Substitutions in a nanobody against a DUF3888 domain-containing protein

Target, a DUF3888 domain-containing protein from Bacillales: MGQEILEATKTYYGESRLFDSERVIDIVRDEFDDKYDITVQIVTFEGPRMPPYGFDTITLRVPGFEVIKYEHKDVSDITKLPLEAN

Starting nanobody (VHH, 124 residues): QVQLQESGGGLVQAGDSLRLSCAASGRTDSIYVVGWFRQAPGKEREFVAGINWSSGRTHYADFVKGRFTISRDNVKNTVYLQMNSLKPEDTAVYYCAAVDESSGSYYARSWDYWGQGTQVTVSS

In silico complex, binder last:
């Protein structure tokens, strides 16, 4: 999934962007085929843990990992981000 | 591997300007971002400024806005920090750091390479 997240962020930003703290927050199954929509949250940044931050929510359709939805939120205060512990 | 070497530190008076250099050597073709950090005695290391290697986009900590400028020279593989209107509270060891994305993952929680630091001392 890391490669698929990277490709989604590259498409959204128009360039590669550093990220971490990915979390799966939702999984929805399509009842009429063998596909799932997986929703992942990440934090993006231009340098590790340095501002500016993106708090981005990405919905991926599996199998195939098509990006269904990309939502971006600017966050200025690192203490308001659900960052992965060191 | 990448080596970073800072230079340009010294003792100056309040109000003076100083330009720091960070020379990168080794396998520099995969550098993604270079940043400047500083650490004063008894304090935690703090971010000062960063520059994206390919796009040239810059970002500054709030406390340095308007006084410091980060720039790069891609021919020399060198990043500069121009520091103007220096204050005694700018006294610190200044470090440059870089993230290397040769793996292509862009998953990064820390800076990969650090210089040894250069001392900047600003007297009143």
């Amino acid at each position: 999934m890391g490669q698929e997240i990277l490709e989604a962020t590259k498409t959204y930003y128009g360039e590669s962007r550093l990220f971490d703290s990915e979390r799966v927050i939702d999984i929805v199954r399509d009842e009429f085929d063998d596909k799932y929509d997986i929703t992942v949250q990440i934090v993006t940044f231009e340098g590790p843990r340095m501002p500016p931050y993106g708090f981005d929510t990405i919905t991926l359709r599996v199998p195939g990992f098509e990006v269904i939805k990309y939502e971006h939120k600017d966050v200025s205060d690192i203490t308001k981000l659900p960052l992965e512990a060191n | 591997q990448v080596q970073l070497q800072e230079s340009g530190g010294g003792l100056v008076q309040a109000g003076d300007s100083l330009r720091l250099s960070c020379a990168a050597s080794g396998r520099t073709d995969s550098i993604y971002v270079v940043g400047w950090f500083r650490q004063a005695p008894g304090k935690e290391r703090e971010f000062v400024a960063g520059i994206n290697w390919s796009s040239g986009r810059t970002h500054y900590a709030d406390f340095v806005k308007g006084r410091f400028t980060i720039s790069r020279d891609n021919v020399k593989n060198t990043v500069y920090l121009q520091m103007n209107s220096l204050k005694p509270e700018d006294t610190a060891v200044y470090y440059c750091a870089a993230v290397d994305e040769s793996s292509g993952s862009y998953y990064a929680r820390s800076w990969d390479y650090w210089g040894q630091g250069t001392q900047v001392t600003v007297s009143s």

The site centered on a target strand, Leu18 to Asp20, the loop leading into it, and a second loop around Glu46 to Pro51. The nanobody's CDR3 made backbone hydrogen bonds with target Phe19, while CDR1 and CDR2 met the loops. The acidic target residues Glu15, Glu22 and Glu84 also took part. Numbering is sequential along each chain and follows no antibody scheme. All structures and changes in binding were computed, not measured.

Design 1. The Arg109Pro variant, altered in CDR3, was predicted to bind about as well as the starting design. Arg109 had formed a salt bridge with target Glu84 and a hydrogen bond to the Ala85 backbone, but sat near the like charge of target Arg49. Proline instead packed against target Leu18, Phe45 and Pro48. The nonpolar contact and relief from repulsion may have offset the lost polar bonds. The starting design remained the current lead.

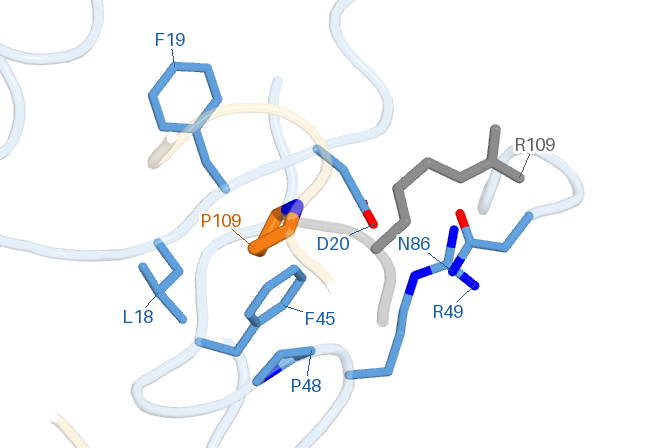
Arg109Pro near target Leu18, Phe45, Pro48 and Arg49, with the old side chain gray, the new one orange and target residues blue. Dashes in these pictures mark polar contacts in a single prediction; the text goes by what most predictions agree on, which may be fewer bonds.

Design 2. With Ala108Gly and Arg109Asn, the nanobody was predicted to bind less tightly than the current lead. Ala108 had touched target Leu18 and shared a backbone hydrogen bond with Phe19. The variant could not be placed reliably on the target. Glycine may have loosened the paired backbone, and asparagine lacked the charge for the salt bridge to target Glu84.

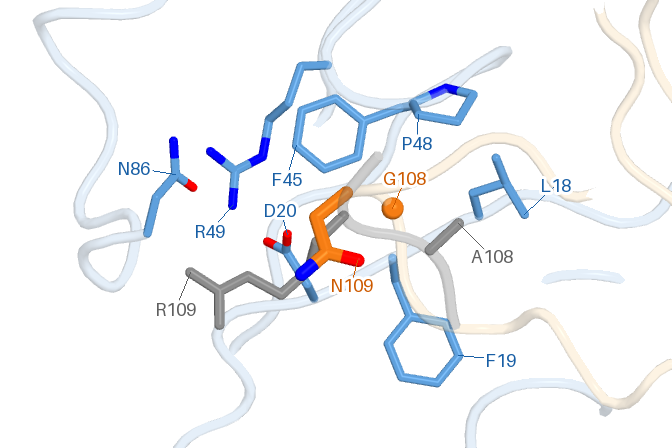
Ala108Gly and Arg109Asn near target Leu18, Phe19, Asp20 and Arg49.

Design 3. Ala108Leu with Ser110Val was computed to be a probably worse binder. Ala108 had rested against the target strand, whereas Ser110 only grazed target Pro48. Both replacements added hydrophobic bulk, but without a dependable structure there were no new contacts to explain the loss.

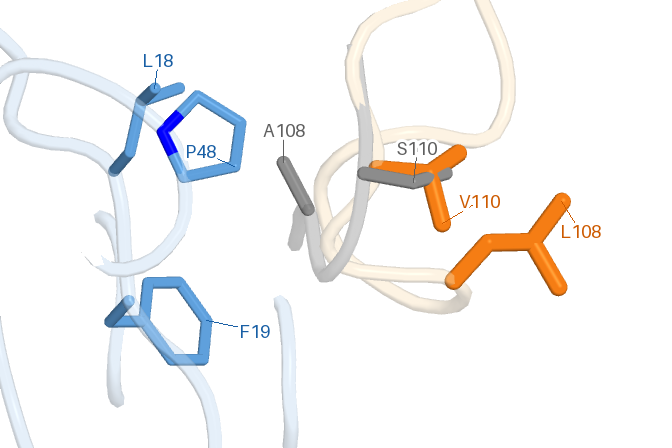
Ala108Leu and Ser110Val laid onto the earlier design's pose, near target Leu18, Phe19 and Pro48.

Design 4. When the binder carried Ala108Ile and Arg109Lys, its predicted affinity fell. Lysine kept the positive charge that had paired with target Glu84, though with a different hydrogen-bonding geometry, and isoleucine put a branched side chain where alanine had met target Leu18. The binding mode was uncertain, and neither substitution could be singled out.

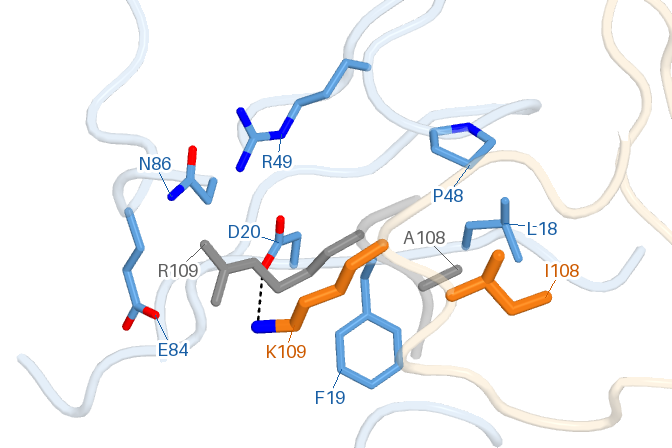
Ala108Ile and Arg109Lys near target Leu18, Phe19, Arg49 and Glu84.

Design 5. The variant with Arg57Phe in CDR2 and Trp111Tyr in CDR3 showed reduced predicted binding. Arg57 had formed salt bridges with target Glu15 and Glu46, while Trp111 had covered target Gly47, Pro48 and Met50 and hydrogen-bonded to the Pro48 backbone. No reliable complex emerged. Removing the charge or shrinking the ring could each have contributed.

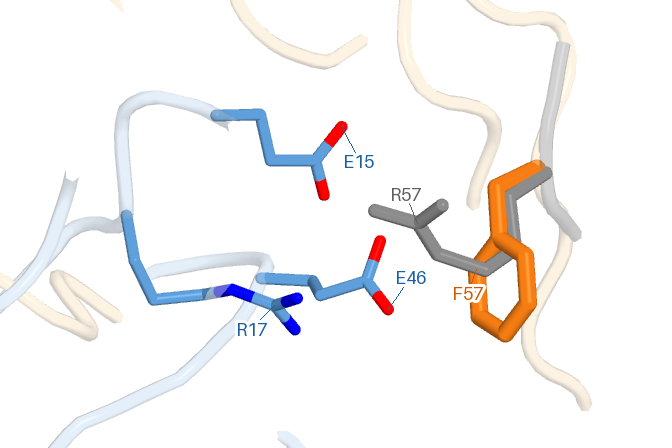
Arg57Phe laid onto the earlier design's pose, near target Glu15, Arg17 and Glu46.

Design 6. The variant with Val33Tyr in CDR1 and Tyr106Met in CDR3 was predicted to bind better. Val33 had touched target Glu46 and Met50, and tyrosine lay against Glu46 and Gly47. Met106 kept its predecessor's contacts with target Leu6 and Ser16 to Phe19, so these needed no aromatic ring. Binder Tyr32 gained a hydrogen bond to the target Glu46 backbone, and binder Glu101 gained one to target Ser16. A closer fit to both loops may explain the gain, though credit could not be divided. Both substitutions entered the current lead.

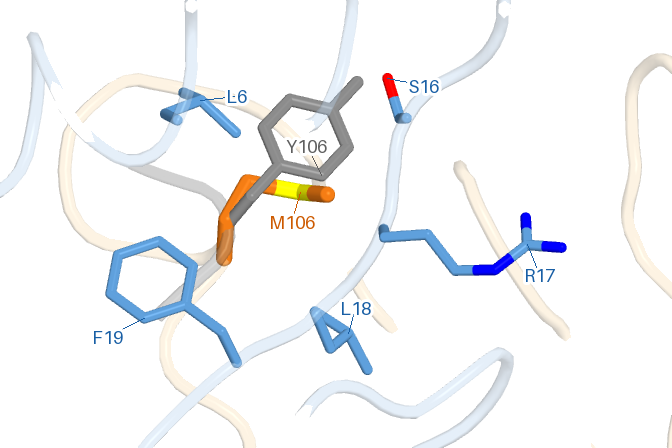
Tyr106Met near target Leu6, Ser16, Arg17, Leu18 and Phe19.

Design 7. With Tyr33Asp and Met106Tyr, the nanobody was predicted to bind far less tightly than the current lead. Its position on the target was unresolved. The second substitution merely restored the starting residue, which pointed suspicion at aspartate: it removed the ring lying on target Glu46 and Gly47 and probably brought a negative charge near that glutamate.

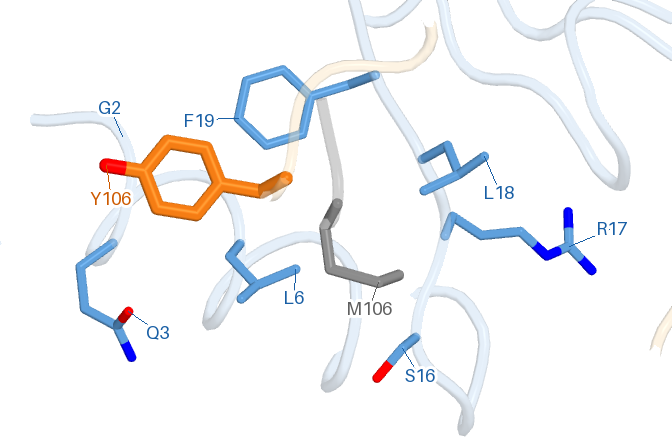
Met106Tyr near target Leu6, Ser16, Arg17, Leu18 and Phe19.

Design 8. Glu101Pro with Ser105Val, both in CDR3, was computed to be a probably worse binder. Proline lost the hydrogen bond from Glu101 to target Ser16, while position 105 made no lasting target contact before or after. Binder Ala108 also stopped packing against target Phe19. The missing bond or an altered loop shape could have been responsible.

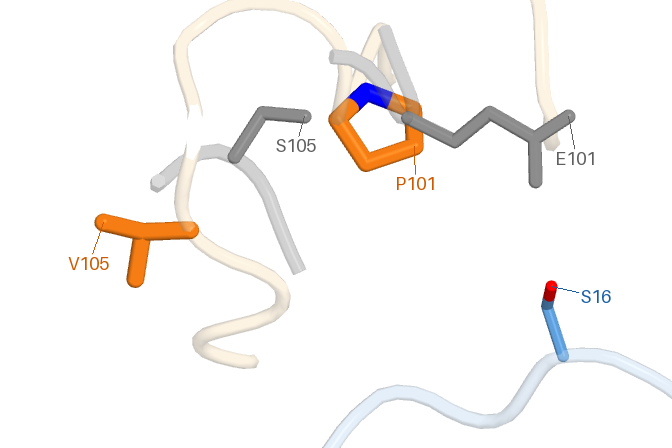
Glu101Pro and Ser105Val, shown with target Ser16.

Design 9. When the binder carried Ala108Arg and Arg109Pro, its predicted affinity rose. Arg108 gave up alanine's packing but kept the backbone bond to target Phe19 and formed salt bridges with Glu22 and Glu84. Pro109 settled against target Leu18 and Pro48, and the like-charge contact with target Arg49 disappeared. Proline alone had been neutral in the starting design, so the gain plausibly came from a better-placed arginine, perhaps helped by its rigid neighbor. Both substitutions were carried forward.

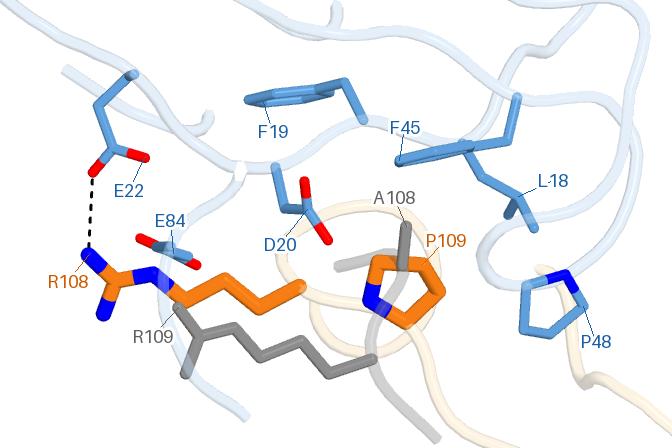
Ala108Arg and Arg109Pro near target Leu18, Phe19, Glu22, Pro48 and Glu84.

Design 10. The Tyr107His variant, altered in CDR3, showed improved predicted binding. Like tyrosine, histidine lay against target Phe19 and Glu22 and hydrogen-bonded to that glutamate. The gain belonged to this single substitution, but the unchanged contacts did not explain it. The smaller polar ring may simply have fitted more easily. His107 joined the current lead.

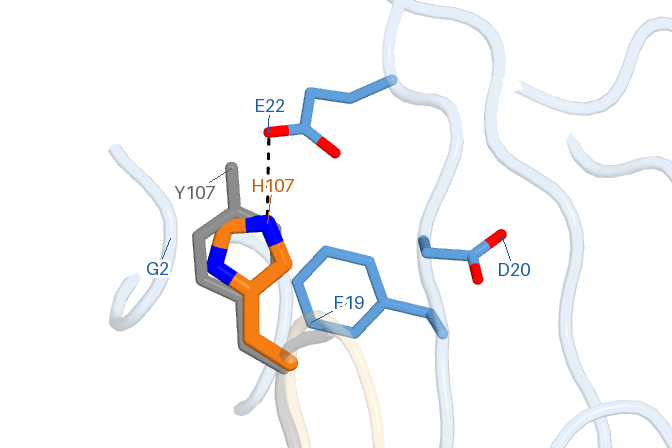
Tyr107His near target Gly2, Phe19, Asp20 and Glu22.

Design 11. The variant with Tyr33Lys and Arg108Tyr was predicted to bind far worse. It gave no trustworthy bound structure. Tyr33 had covered target Glu46, Gly47 and Met50, and Arg108 had paired with target Glu22 and Glu84. Losing a flat packing surface at one position and a positive charge at the other may have weakened both patches.

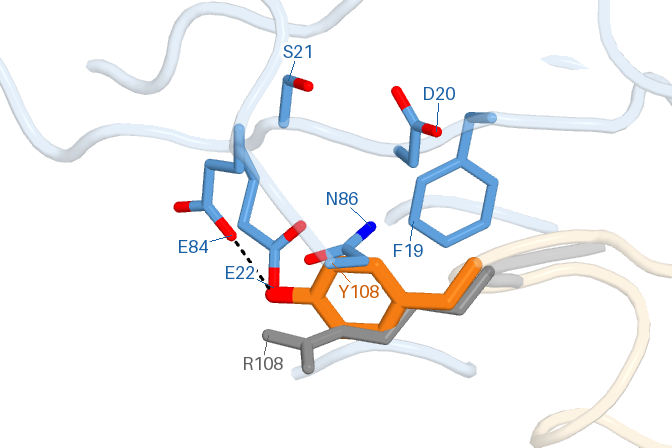
Arg108Tyr near target Phe19, Asp20, Glu22 and Glu84.

Design 12. With His107Tyr and Pro109Asp, the nanobody was predicted to bind far less tightly than the current lead. Tyr107 touched target Phe19 but made no hydrogen bond to Glu22, and binder Arg108 lost its salt bridge to that same glutamate. Asp109 gained a salt bridge with target Arg49 and a hydrogen bond to Asn86, yet gave up proline's packing on target Leu18 and Pro48 and sat near the like charge of Asp20. The drop seemed too large for the reversal of design 10 alone, suggesting that aspartate added to it.

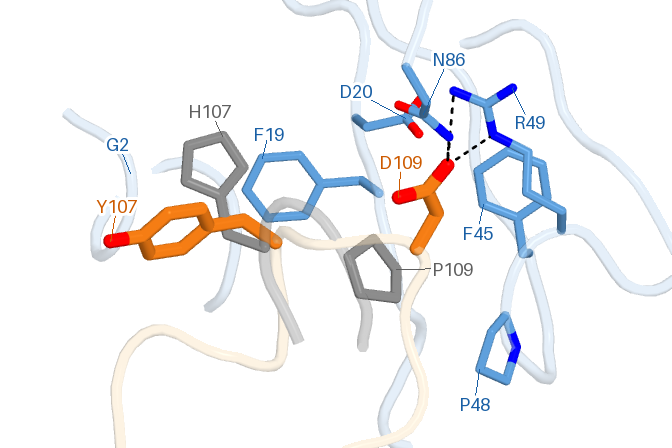
His107Tyr and Pro109Asp near target Phe19, Asp20, Pro48, Arg49 and Asn86.

Design 13. Val99Thr, in CDR3, was computed to give a probably worse binder. Both side chains touched target Pro48, but threonine replaced a methyl group with a hydroxyl, which likely suited that nonpolar ring less well. The effect also spread: binder Tyr32 lost its contacts with target Glu46, and binder Glu101 lost its hydrogen bond to target Ser16.

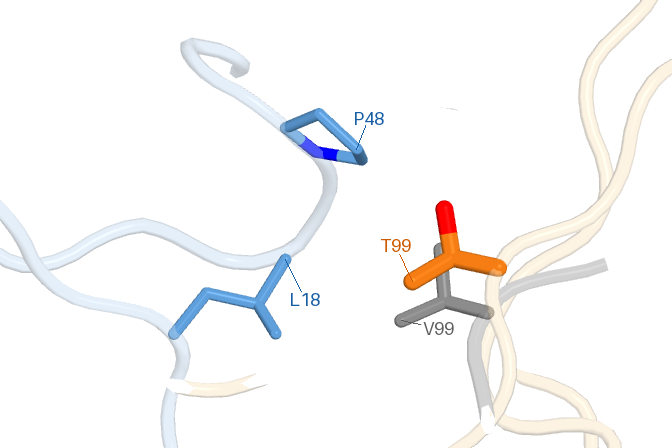
Val99Thr near target Leu18 and Pro48.

Design 14. When the binder carried His59Trp in CDR2 and His107Ile, its predicted affinity fell sharply. Position 59 shifted from target Met50 and Pro51 to Pro51 and Pro52. Ile107 touched target Gly2 and Phe19 but could not keep histidine's hydrogen bond to Glu22. Binder Tyr32 and Asn52 also lost hydrogen bonds to target Glu46, although Asn52 gained one to target Glu15. These polar losses may explain the fall, with each substitution's share unknown.

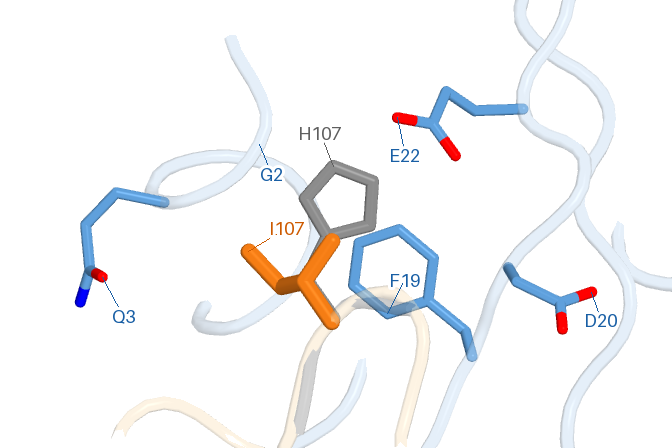
His107Ile near target Gly2, Phe19 and Glu22.

Design 15. The variant with Ser54Met in CDR2 and Arg108His showed reduced predicted binding. Neither residue at position 54 engaged the target consistently. His108 kept the backbone bond to target Phe19, but offered only a hydrogen bond to Glu84 in place of the salt bridges with Glu22 and Glu84. Weaker charge pairing by the shorter, mostly neutral histidine was the likelier cause, though it was not tested alone.

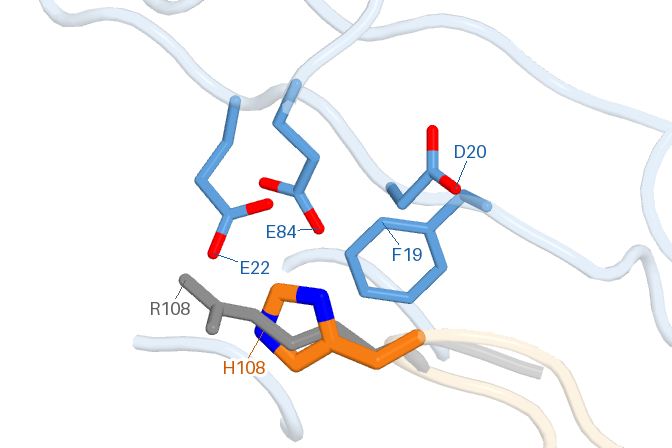
Arg108His near target Phe19, Asp20, Glu22 and Glu84.

Design 16. The variant with Tyr32Leu in CDR1 and Arg108Ile was predicted to bind worse. Tyr32 had hydrogen-bonded to the backbones of target Ser16 and Glu46 and leaned on Leu18, whereas leucine only touched Ser16. Ile108 retained the backbone bond to target Phe19 but none of the salt bridges. Both aliphatic replacements removed polar links, and either could have mattered.

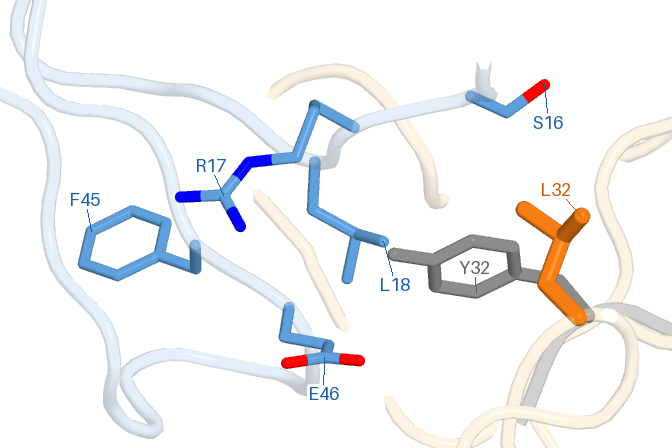
Tyr32Leu near target Ser16, Leu18 and Glu46.

Design 17. With Tyr33Phe and Arg57Tyr, the nanobody was predicted to bind about as tightly as the current lead. Phe33 kept tyrosine's contacts and added target Pro48. Tyr57 gave up the salt bridges to target Glu15 and Glu46, but reached Pro51 and Pro52 and hydrogen-bonded to the Pro51 backbone. Binder Ser54 gained a hydrogen bond to target Glu15, while binder Tyr32 let go of target Glu46. Gains and losses apparently balanced, and neither substitution was kept.

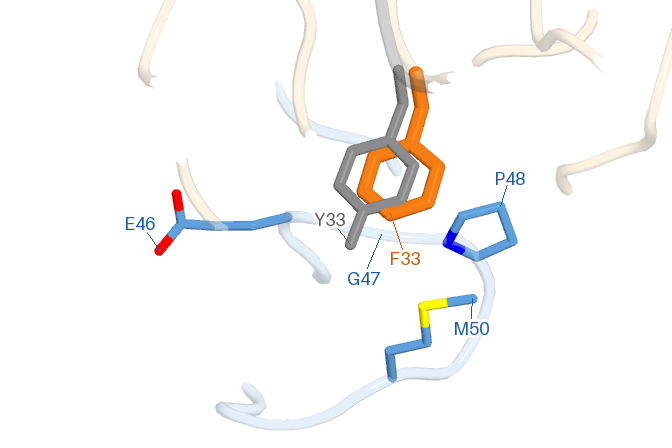
Tyr33Phe near target Glu46, Gly47, Pro48 and Met50.

Design 18. Tyr32His with Ser55Tyr in CDR2 was computed to be a probably better binder. His32 still touched target Ser16 and Leu18 and kept the hydrogen bond to the Glu46 backbone, though not the one to Ser16. Ser55 had only brushed target Glu15 and Glu46, and tyrosine now packed against Glu15. That added surface may have helped, but the two effects were not separated. Both substitutions were kept.

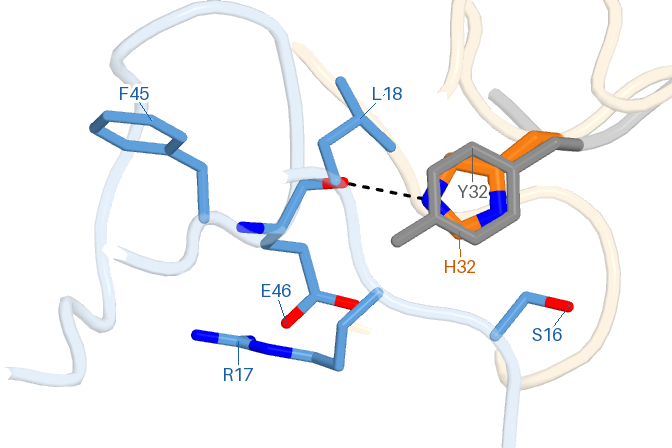
Tyr32His near target Ser16, Leu18 and Glu46.

Design 18 was the best overall, with a confidently modelled interface and far better predicted binding than the start. It carried Tyr32His, Val33Tyr, Ser55Tyr, Tyr106Met, Tyr107His, Ala108Arg and Arg109Pro.

Final nanobody: QVQLQESGGGLVQAGDSLRLSCAASGRTDSIHYVGWFRQAPGKEREFVAGINWSYGRTHYADFVKGRFTISRDNVKNTVYLQMNSLKPEDTAVYYCAAVDESSGSMHRPSWDYWGQGTQVTVSS

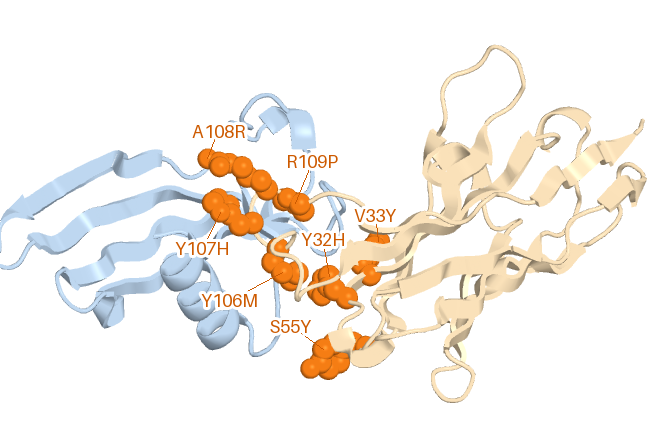
The whole final complex, with the target pale blue, the binder pale orange and side chains that differ from the start as orange spheres.

Against this target, the predictions favor a CDR3 whose backbone pairs with target Phe19 through positions 106 and 108. Along that stretch, they favor a sizeable nonpolar side chain such as methionine at 106, histidine at 107 bonded to target Glu22, arginine at 108 spanning target Glu22 and Glu84, and proline at 109 against target Leu18 and Pro48. Binder Val99 and Trp111 complete the nonpolar cover of target Pro48.

On the target loops, they favor a hydrogen-bonding ring at binder position 32, an aromatic ring at 33 over target Glu46 and Gly47, and tyrosine at 55 against target Glu15. Binder Arg57 pairs with both of those glutamates, although tyrosine served about equally alongside binder Phe33.

The predictions argue against acidic residues at binder positions 33 and 109, near target Glu46 and Asp20, against threonine at 99, and against giving up the charge at 108 or the hydrogen bonds from 32, 101 and 107. Only the preferences for histidine over tyrosine at 107 and valine over threonine at 99 rest on single substitutions, and the others are inferred from pairs.